Designing a nanobody against a DUF2634 domain-containing protein

A tyrosine on a strand near the start of the chain is the landmark of this site on the target, a DUF2634 domain-containing protein from Pararhizobium. The sequence used may be just one of its domains. Nothing here is measured: the structures and outcomes all come from computational prediction.

Target sequence: MPYLYFNRSDGKSFRRDLIGTYLHSEARVQAEAKRILAEALLQSDGTLETTGLSVEARDLSGKTLFQISAVACKW

Starting nanobody: QVQLQESGGGLVQAGGSLRLSCAASGISIRDFVGAWYRQTPGKQRERIAIISIEGHADYVDSVKGRFTISRDDAKNTMYLQMNSLIPEDTAVYYCNLLRDVRGDVEEFWGRGTQVTVSS

A model of the two together, with the target as the first chain:
Amino acid sequence: MPYLYFNRSDGKSFRRDLIGTYLHSEARVQAEAKRILAEALLQSDGTLETTGLSVEARDLSGKTLFQISAVACKW
Amino acid sequence: QVQLQESGGGLVQAGGSLRLSCAASGISIRDFVGAWYRQTPGKQRERIAIISIEGHADYVDSVKGRFTISRDDAKNTMYLQMNSLIPEDTAVYYCNLLRDVRGDVEEFWGRGTQVTVSS
């Protein structure tokens, strides 16, 4: 069962997760990463300057197990 | 005054076992994530084991299956059982407590205890 660290990036800053989260399954890892990303999107002001959010789940050794990102495009 | 005191380190032959203890005073470990780190000279301190507030443990690959982290919140003490020791395990071992306080990280460290594994 994975104990994982969910690091966050918005392209301008990086927020390292030092606490970590114990999760019961791989499906929960993906769900937690999605939840964190969604919360960050809802908290943004919706401008293009605030897009480019990423959540990366790593194990204790620093190996990336899952990454999800959101971007906005203007055309 | 928060104090973390490691004990149980020393010299042991390869294949042997040691049990490290980390006794906390001035704070309850109940609300903290616990961890053990180790450091060899010239290298950065490495987190090798972690235990959540709920008691779920995880390990780096190099110690998995040989080391066991545990906590006894009633005794305010965290442990590291180290089995099947090899010379590469020689290091100073530090205990660490960590929690999130309103978005800030609160962290305490022990002074470290030397573990030396002879071949």

Numbering runs sequentially along each chain and follows no antibody scheme. Residues belong to the binder unless marked as the target's.

At the start, Ile50, Ser52 and Asp58 of CDR2 lie against target Tyr3, with Ile50 also reaching target Tyr5 and Leu60. His56 meets target Tyr22. In CDR3, Leu98 rests on target Leu18 and Ile19, and Asp100 on target Ile19. Framework Arg47 hydrogen-bonds to the backbone of target Leu18. Each trial edits the working design, the best so far.

1. Do G34A, H56Y and L98V improve, impair or maintain binding? Prediction: they likely improve it. In CDR2, Tyr56 keeps the histidine's contact with target Tyr22 and adds target Tyr3, plausibly because its larger ring spans both. The smaller Val98 still covers target Leu18 and Ile19. Ala34 in CDR1, like the glycine, has no lasting contact, though neighboring Val33 now meets target Ile19. No edit can take sole credit, and all three enter the working design.

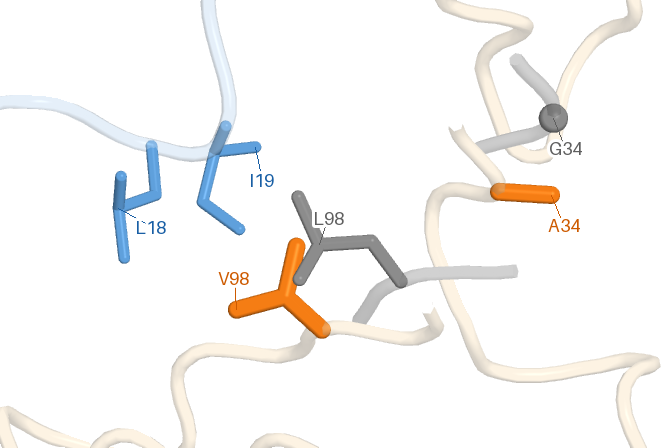
L98V and G34A are shown with target Leu18 and Ile19, with old side chains gray, new ones orange and target residues blue. Here and below, any dashes link polar atoms that lie close in one sampled model; some don't hold up in repeat predictions, and the text doesn't count them.

2. Does the S52N, Y59F, E107Q variant lose affinity? Prediction: no, it gains affinity. Asn52 lies against target Tyr3 as the serine does. Position 59 in CDR2 still only grazes target Leu60, and position 107 in CDR3 target Leu18. Ile50 shifts from target Tyr5 to Tyr3. These small differences do not clearly explain the gain. All three edits carry forward.

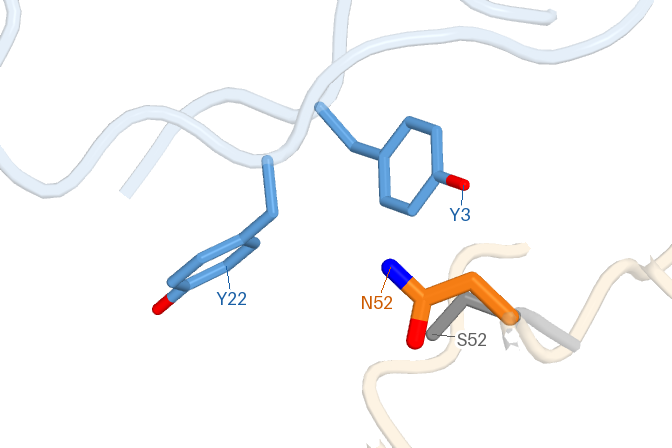
S52N is shown with target Tyr3 and Tyr22.

3. How does R99W, G103R, V105H fare against the working design? Prediction: it fares far worse. Trp99 skims target Ile19 just as the arginine does, while positions 103 and 105 lose their faint contact with the target's loop. Asp100 loses both target Ile19 and a salt bridge to target Arg15, and Asn52 leaves target Tyr3. New hydrogen bonds elsewhere do not compensate. The bulkier residues may reshape CDR3, and the edits are dropped.

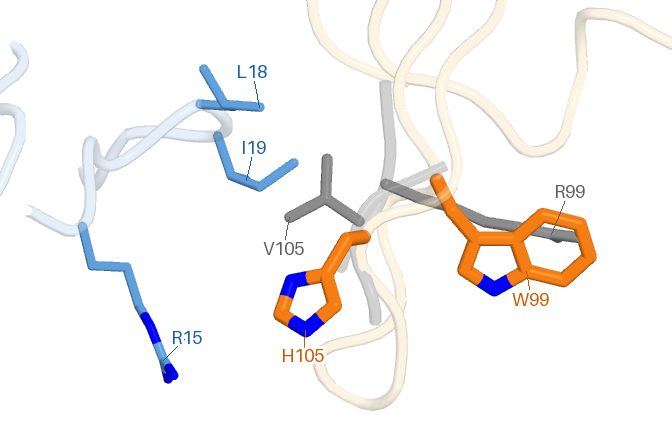
V105H and R99W are shown with target Arg15, Leu18 and Ile19.

4. What is the expected effect of F59Y, V98L and D100R? Prediction: they greatly diminish binding, and the variant cannot be placed reliably on the target. The first two edits restore starting residues. The third replaces the aspartate paired with target Arg15 by a positive side chain, so repulsion is a possible cause. The working design stays.

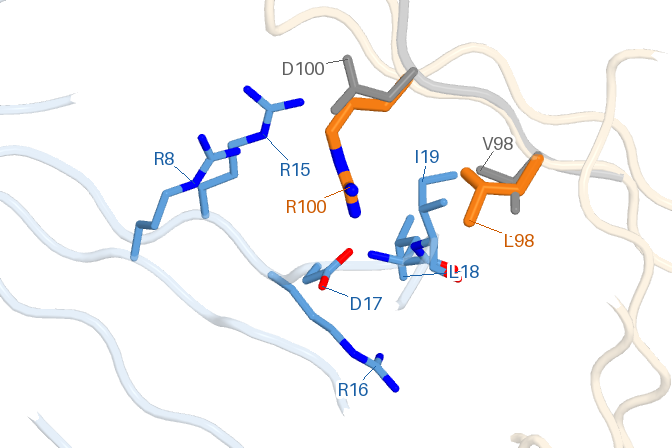
D100R and V98L, laid onto the earlier design's pose, are shown with target Arg15, Arg16, Leu18 and Ile19.

5. Do N52S, A57T and D58N improve, impair or maintain binding? Prediction: they likely impair it severely. Ser52 keeps the contact with target Tyr3, and Thr57, like the alanine, has no stable partner. Asn58 trades the aspartate's packing against target Tyr3 for a hydrogen bond to its backbone, and reaches target Leu60. However, Val33 loses target Ile19 and Asp100 loses its salt bridge. The responsible edit is unclear, and none is kept.

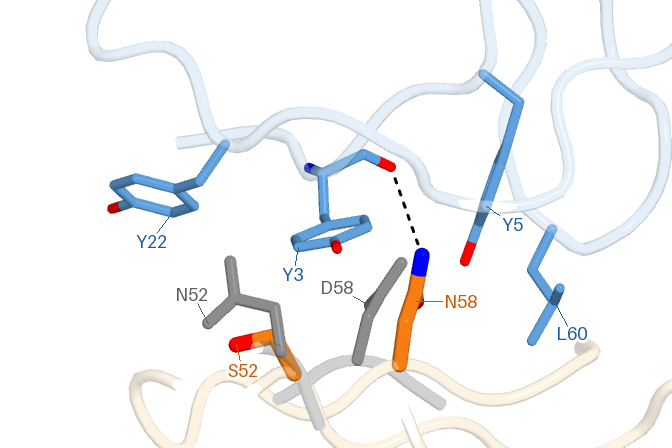
D58N and N52S are shown with target Tyr3, Tyr5, Tyr22 and Leu60.

6. Does the D58P, V98G variant lose affinity? Prediction: yes, heavily, and no dependable complex emerges. Proline constrains the backbone where Asp58 meets target Tyr3, while glycine removes the side chain covering target Leu18 and Ile19. Either could undermine the fit, and both are discarded.

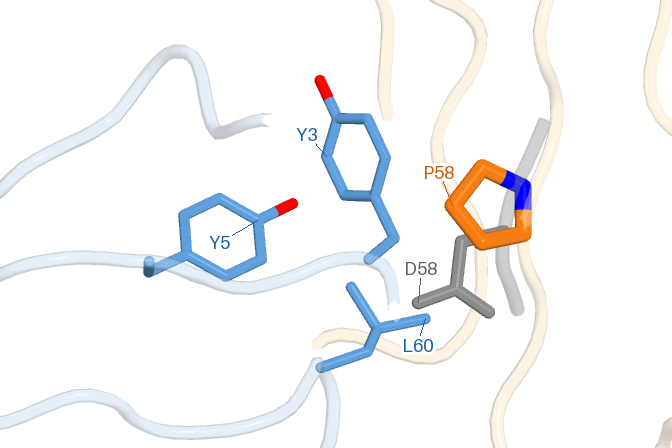
D58P is shown with target Tyr3, Tyr5 and Leu60.

7. How does Y56D, D58E, F59W compare with the working design? Prediction: it fares far worse, with its position on the target uncertain. Asp56 gives up the ring that spans target Tyr3 and Tyr22. Glu58 lengthens an acid beside target Tyr3, and Trp59 enlarges a marginal contact. Extra charge probably suits this aromatic surface poorly. The edits are left behind.

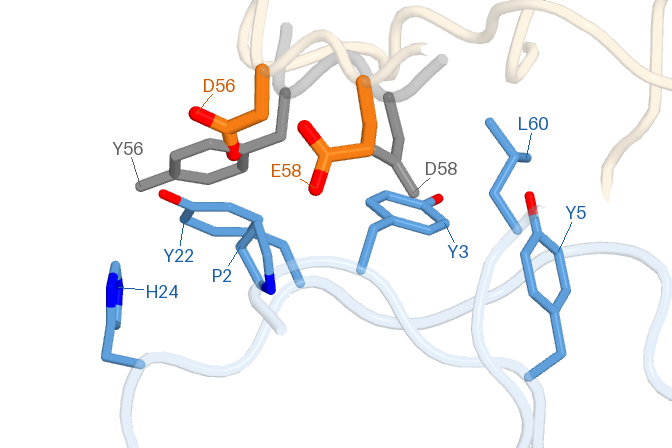
D58E and Y56D are shown with target Tyr3, Tyr5, Tyr22 and Leu60.

8. What effect is expected from I50A and D58N? Prediction: they enhance binding. Ala50 gives up target Tyr3 and only brushes target Tyr5. Where the aspartate rests on target Tyr3, Asn58 lies against target Tyr3, Tyr5 and Leu60, hydrogen-bonding to Tyr5 and to the Tyr3 backbone. Arg47 also bonds to target Tyr5 and is no longer close to the like-charged target Arg16, although Asp100 loses its salt bridge.

Unlike aspartate, an asparagine side chain can donate hydrogen bonds as well as accept them. Since D58N also appears in trial 5, its company seems to matter, and the small alanine may give it room. Both edits join the working design.

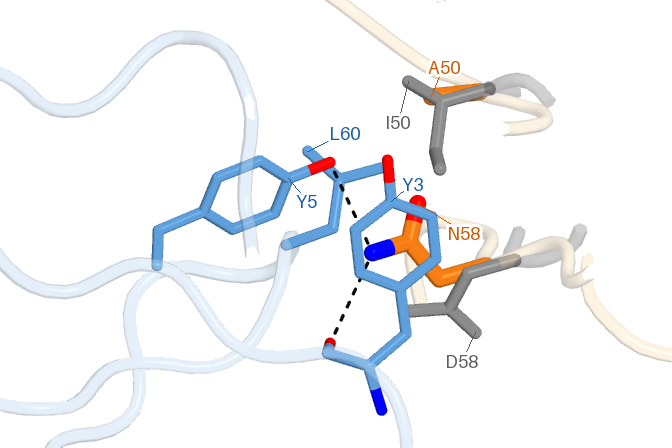
D58N and I50A are shown with target Tyr3, Tyr5 and Leu60.

9. Do N58D, F59Y and V98I improve, impair or maintain binding? Prediction: they likely impair it severely, leaving no trustworthy binding arrangement. Asp58 puts a charge in place of the amide bonded to target Tyr3 and Tyr5, which may be the main cost. Tyr59 adds a hydroxyl near target Leu60, and Ile98 adds bulk by target Leu18 and Ile19. None is retained.

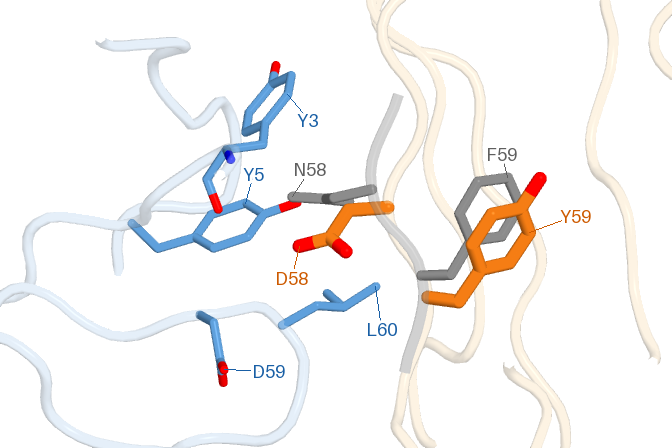
N58D and F59Y are shown with target Tyr3, Tyr5 and Leu60.

10. Does the A50M, A57T, V98F variant lose affinity? Prediction: yes, a great deal, and its placement is unresolved. All three side chains grow: position 50 beside target Tyr5, 57 beside target Tyr3, and 98 against target Leu18 and Ile19. Crowding is a reasonable guess, and the working design is unchanged.

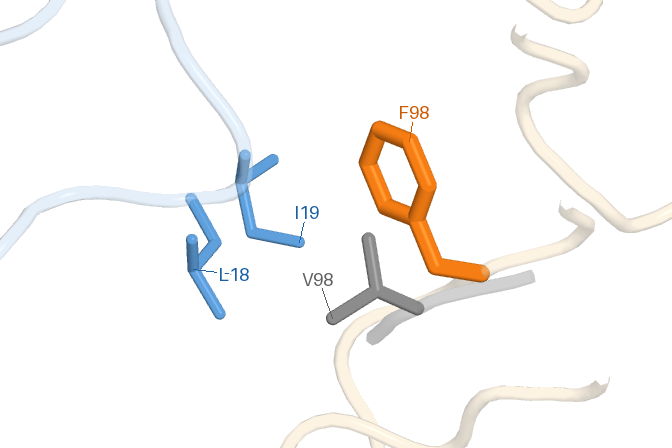
V98F is shown with target Leu18 and Ile19.

11. How does V33F, N58W, D100W fare against the working design? Prediction: it fares far worse and finds no reliable fit. Large rings replace Val33 and Asp100, which both touch target Ile19. Tryptophan also removes the amide bonded to the target's tyrosines. The site may lack room for so much bulk, and the variant is set aside.

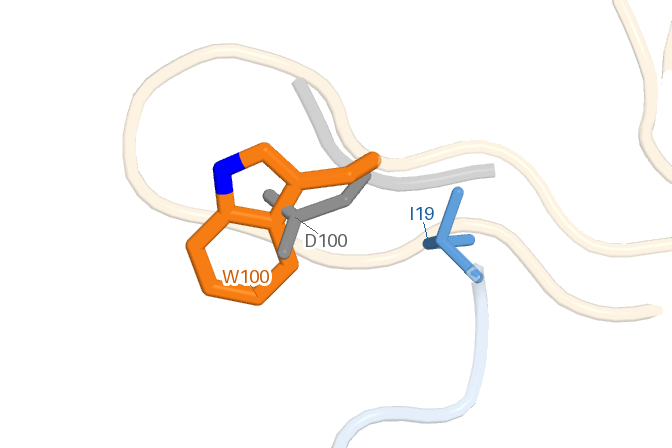
D100W, laid onto the earlier design's pose, is shown with target Ile19.

12. What is the expected effect of Y56R, N58Q and V98P? Prediction: they sharply diminish binding, with no credible complex. Arg56 substitutes a flexible, charged chain for the ring on target Tyr22. Gln58 keeps an amide but may overshoot target Tyr3 and Tyr5, and Pro98 may bend CDR3 beside target Leu18 and Ile19. These effects cannot be separated, and none of the edits carries forward.

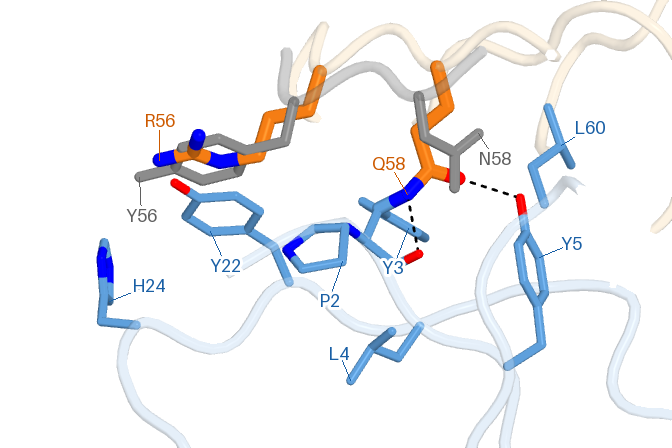
N58Q and Y56R are shown with target Tyr3, Tyr5, Tyr22 and Leu60.

13. Do N52W and D100Y improve, impair or maintain binding? Prediction: they likely impair it greatly, and the binder's orientation becomes uncertain. Compact polar residues touching target Tyr3 and Ile19 give way to large rings. Although rings can suit such partners, these may not fit the space. Both are dropped.

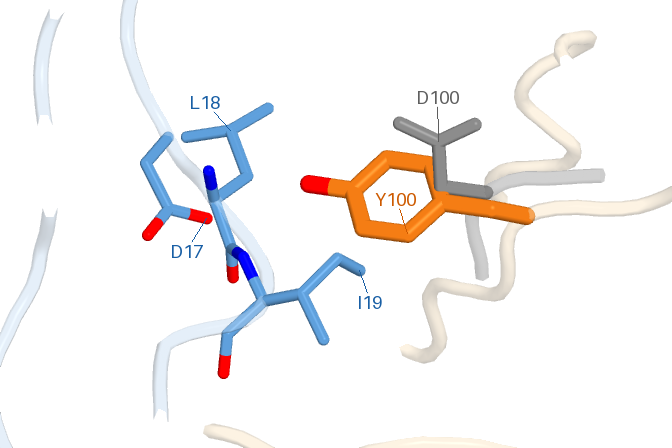
D100Y, laid onto the earlier design's pose, is shown with target Asp17, Leu18 and Ile19.

14. Does the A50I, D100R variant lose affinity? Prediction: yes, substantially, with no well-defined complex. Restoring isoleucine near target Tyr5 may crowd Asn58. Arg100 replaces the acid on target Ile19 with a long positive chain near the target's arginines, as in trial 4. Neither edit stays.

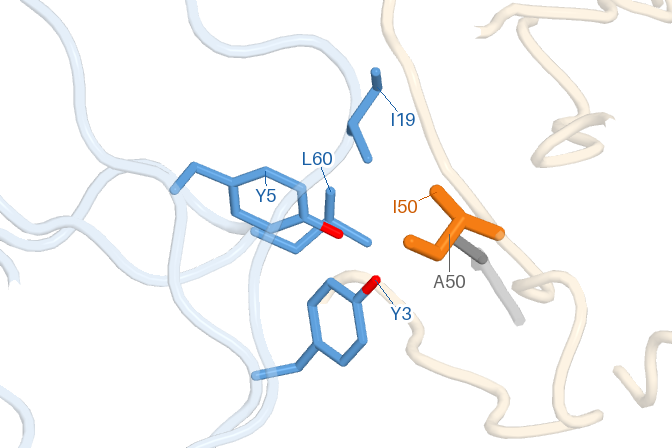
A50I is shown with target Tyr3, Tyr5, Ile19 and Leu60.

15. How does Y56S, F59N, R99M compare with the working design? Prediction: it fares far worse and cannot be positioned with confidence. Serine is probably too short to replace the ring on target Tyr22. Phe59 only grazes target Leu60 and Ser61, and Arg99 target Ile19, so replacing them may matter more to the binder's own shape. The working design stands.

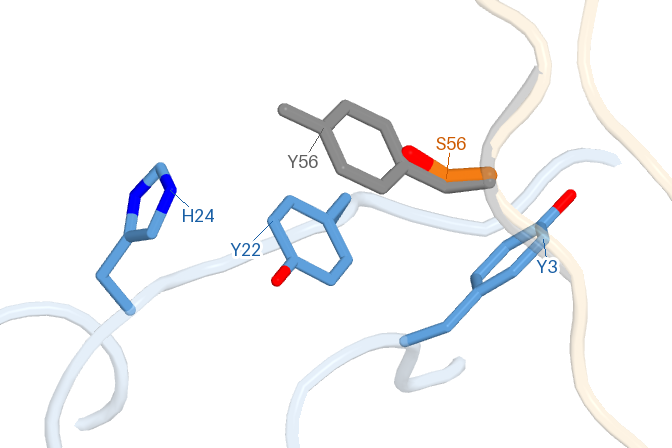
Y56S, laid onto the earlier design's pose, is shown with target Tyr3, Tyr22 and His24.

16. What effect is expected from N52K, F59L and R99Y? Prediction: they strongly diminish binding, and no convincing fit appears. Lys52 brings length and charge to the spot where asparagine meets target Tyr3, which may be unwelcome. The other edits alter only light contacts, so their share is unclear. All are discarded.

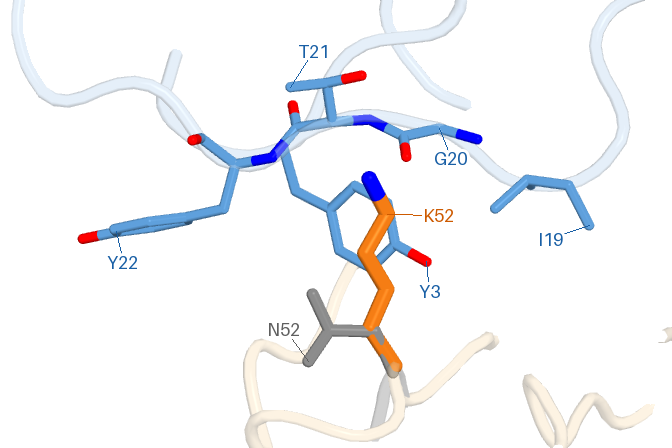
N52K, laid onto the earlier design's pose, is shown with target Tyr3, Ile19 and Tyr22.

17. Do N52S, A57T and D100K improve, impair or maintain binding? Prediction: they likely impair it severely, leaving the complex undetermined. The first two edits, both near target Tyr3, repeat a pairing from trial 5 and may be costly themselves. Lys100 again reverses the charge beside target Ile19, near target Arg16. None is adopted.

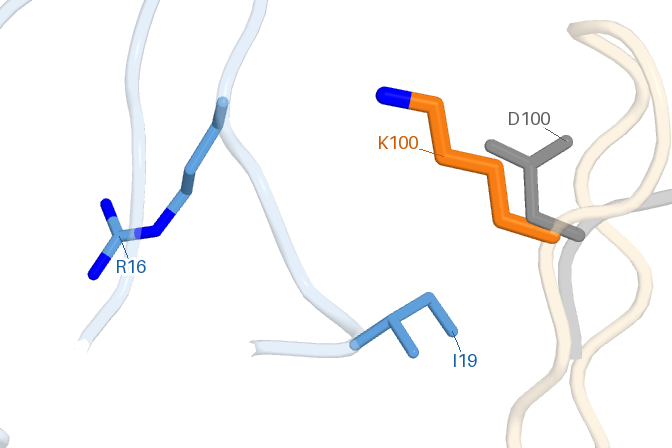
D100K, laid onto the earlier design's pose, is shown with target Arg16 and Ile19.

18. Does the A50I, N58D, V98I variant lose affinity? Prediction: yes, though less drastically than in trial 17. Ile50 makes fuller contact with target Tyr5, and Ile98 keeps target Leu18 and Ile19. Asp58 still touches target Tyr3 and Leu60 but lacks the asparagine's hydrogen bonds, and Arg47 loses its bond to target Tyr5. This suggests that the polar network is worth more than the added packing. The working design remains.

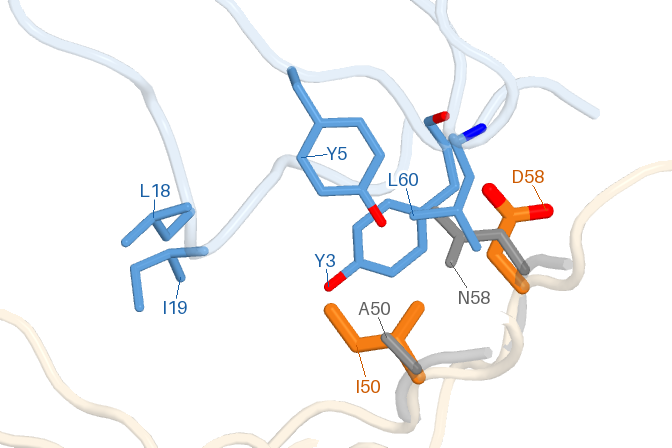
N58D and A50I are shown with target Tyr3, Tyr5, Leu18, Ile19 and Leu60.

19. How does A50P, Y56K, R99S fare against the working design? Prediction: it fares far worse, without a reliable placement. Proline may distort the binder's backbone near target Tyr5, lysine removes the ring on target Tyr22, and serine shortens a residue at the edge of target Ile19. The edits are not kept.

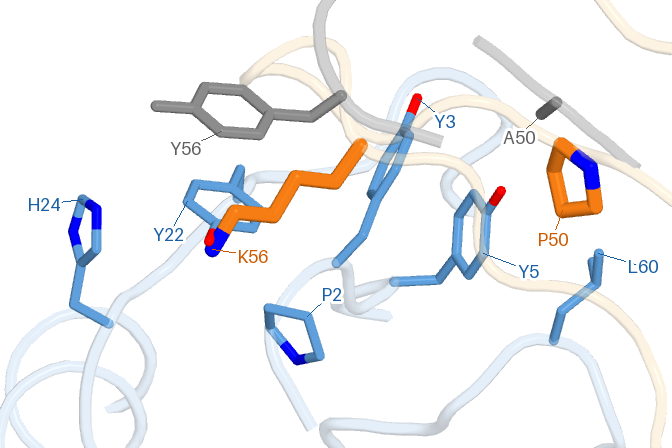
Y56K and A50P, laid onto the earlier design's pose, are shown with target Tyr3, Tyr5, Tyr22 and Leu60.

The best design overall comes from trial 8 and carries G34A, I50A, S52N, H56Y, D58N, Y59F, L98V and E107Q. It is predicted to bind far better than the start, with moderate confidence in the modelled interface.

Final nanobody: QVQLQESGGGLVQAGGSLRLSCAASGISIRDFVAAWYRQTPGKQRERIAAINIEGYANFVDSVKGRFTISRDDAKNTMYLQMNSLIPEDTAVYYCNLVRDVRGDVEQFWGRGTQVTVSS

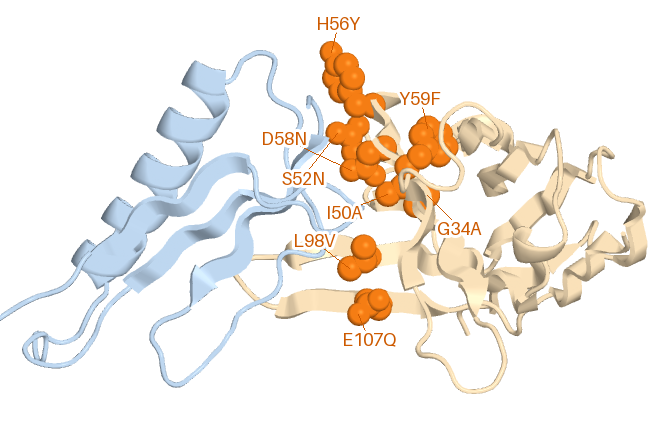
The whole final complex shows the target in pale blue, the binder in pale orange and side chains that differ from the start as orange spheres.

What does this target want from a binder? At its strand tyrosines, Tyr3 and Tyr5, the predictions favor a short neutral amide at binder position 58 paired with a small residue at 50. They also favor compact, polar Asn52 against target Tyr3 and an aromatic ring at 56 against target Tyr22. In the framework, Arg47 bonds to target Tyr5 and the Leu18 backbone, Val60 meets target Leu60, and the Asp61 backbone bonds to target Ser61, though none of these is varied.

At target Leu18 and Ile19, the predictions favor modest side chains: valine at binder positions 33 and 98, and aspartate at 100. They disfavor variants with positive charge at 100, large rings at 33, 52, 58, 98 or 100, proline at 50, 58 or 98, or a non-aromatic residue at 56. Because every trial combines edits, these preferences are inferred from combinations.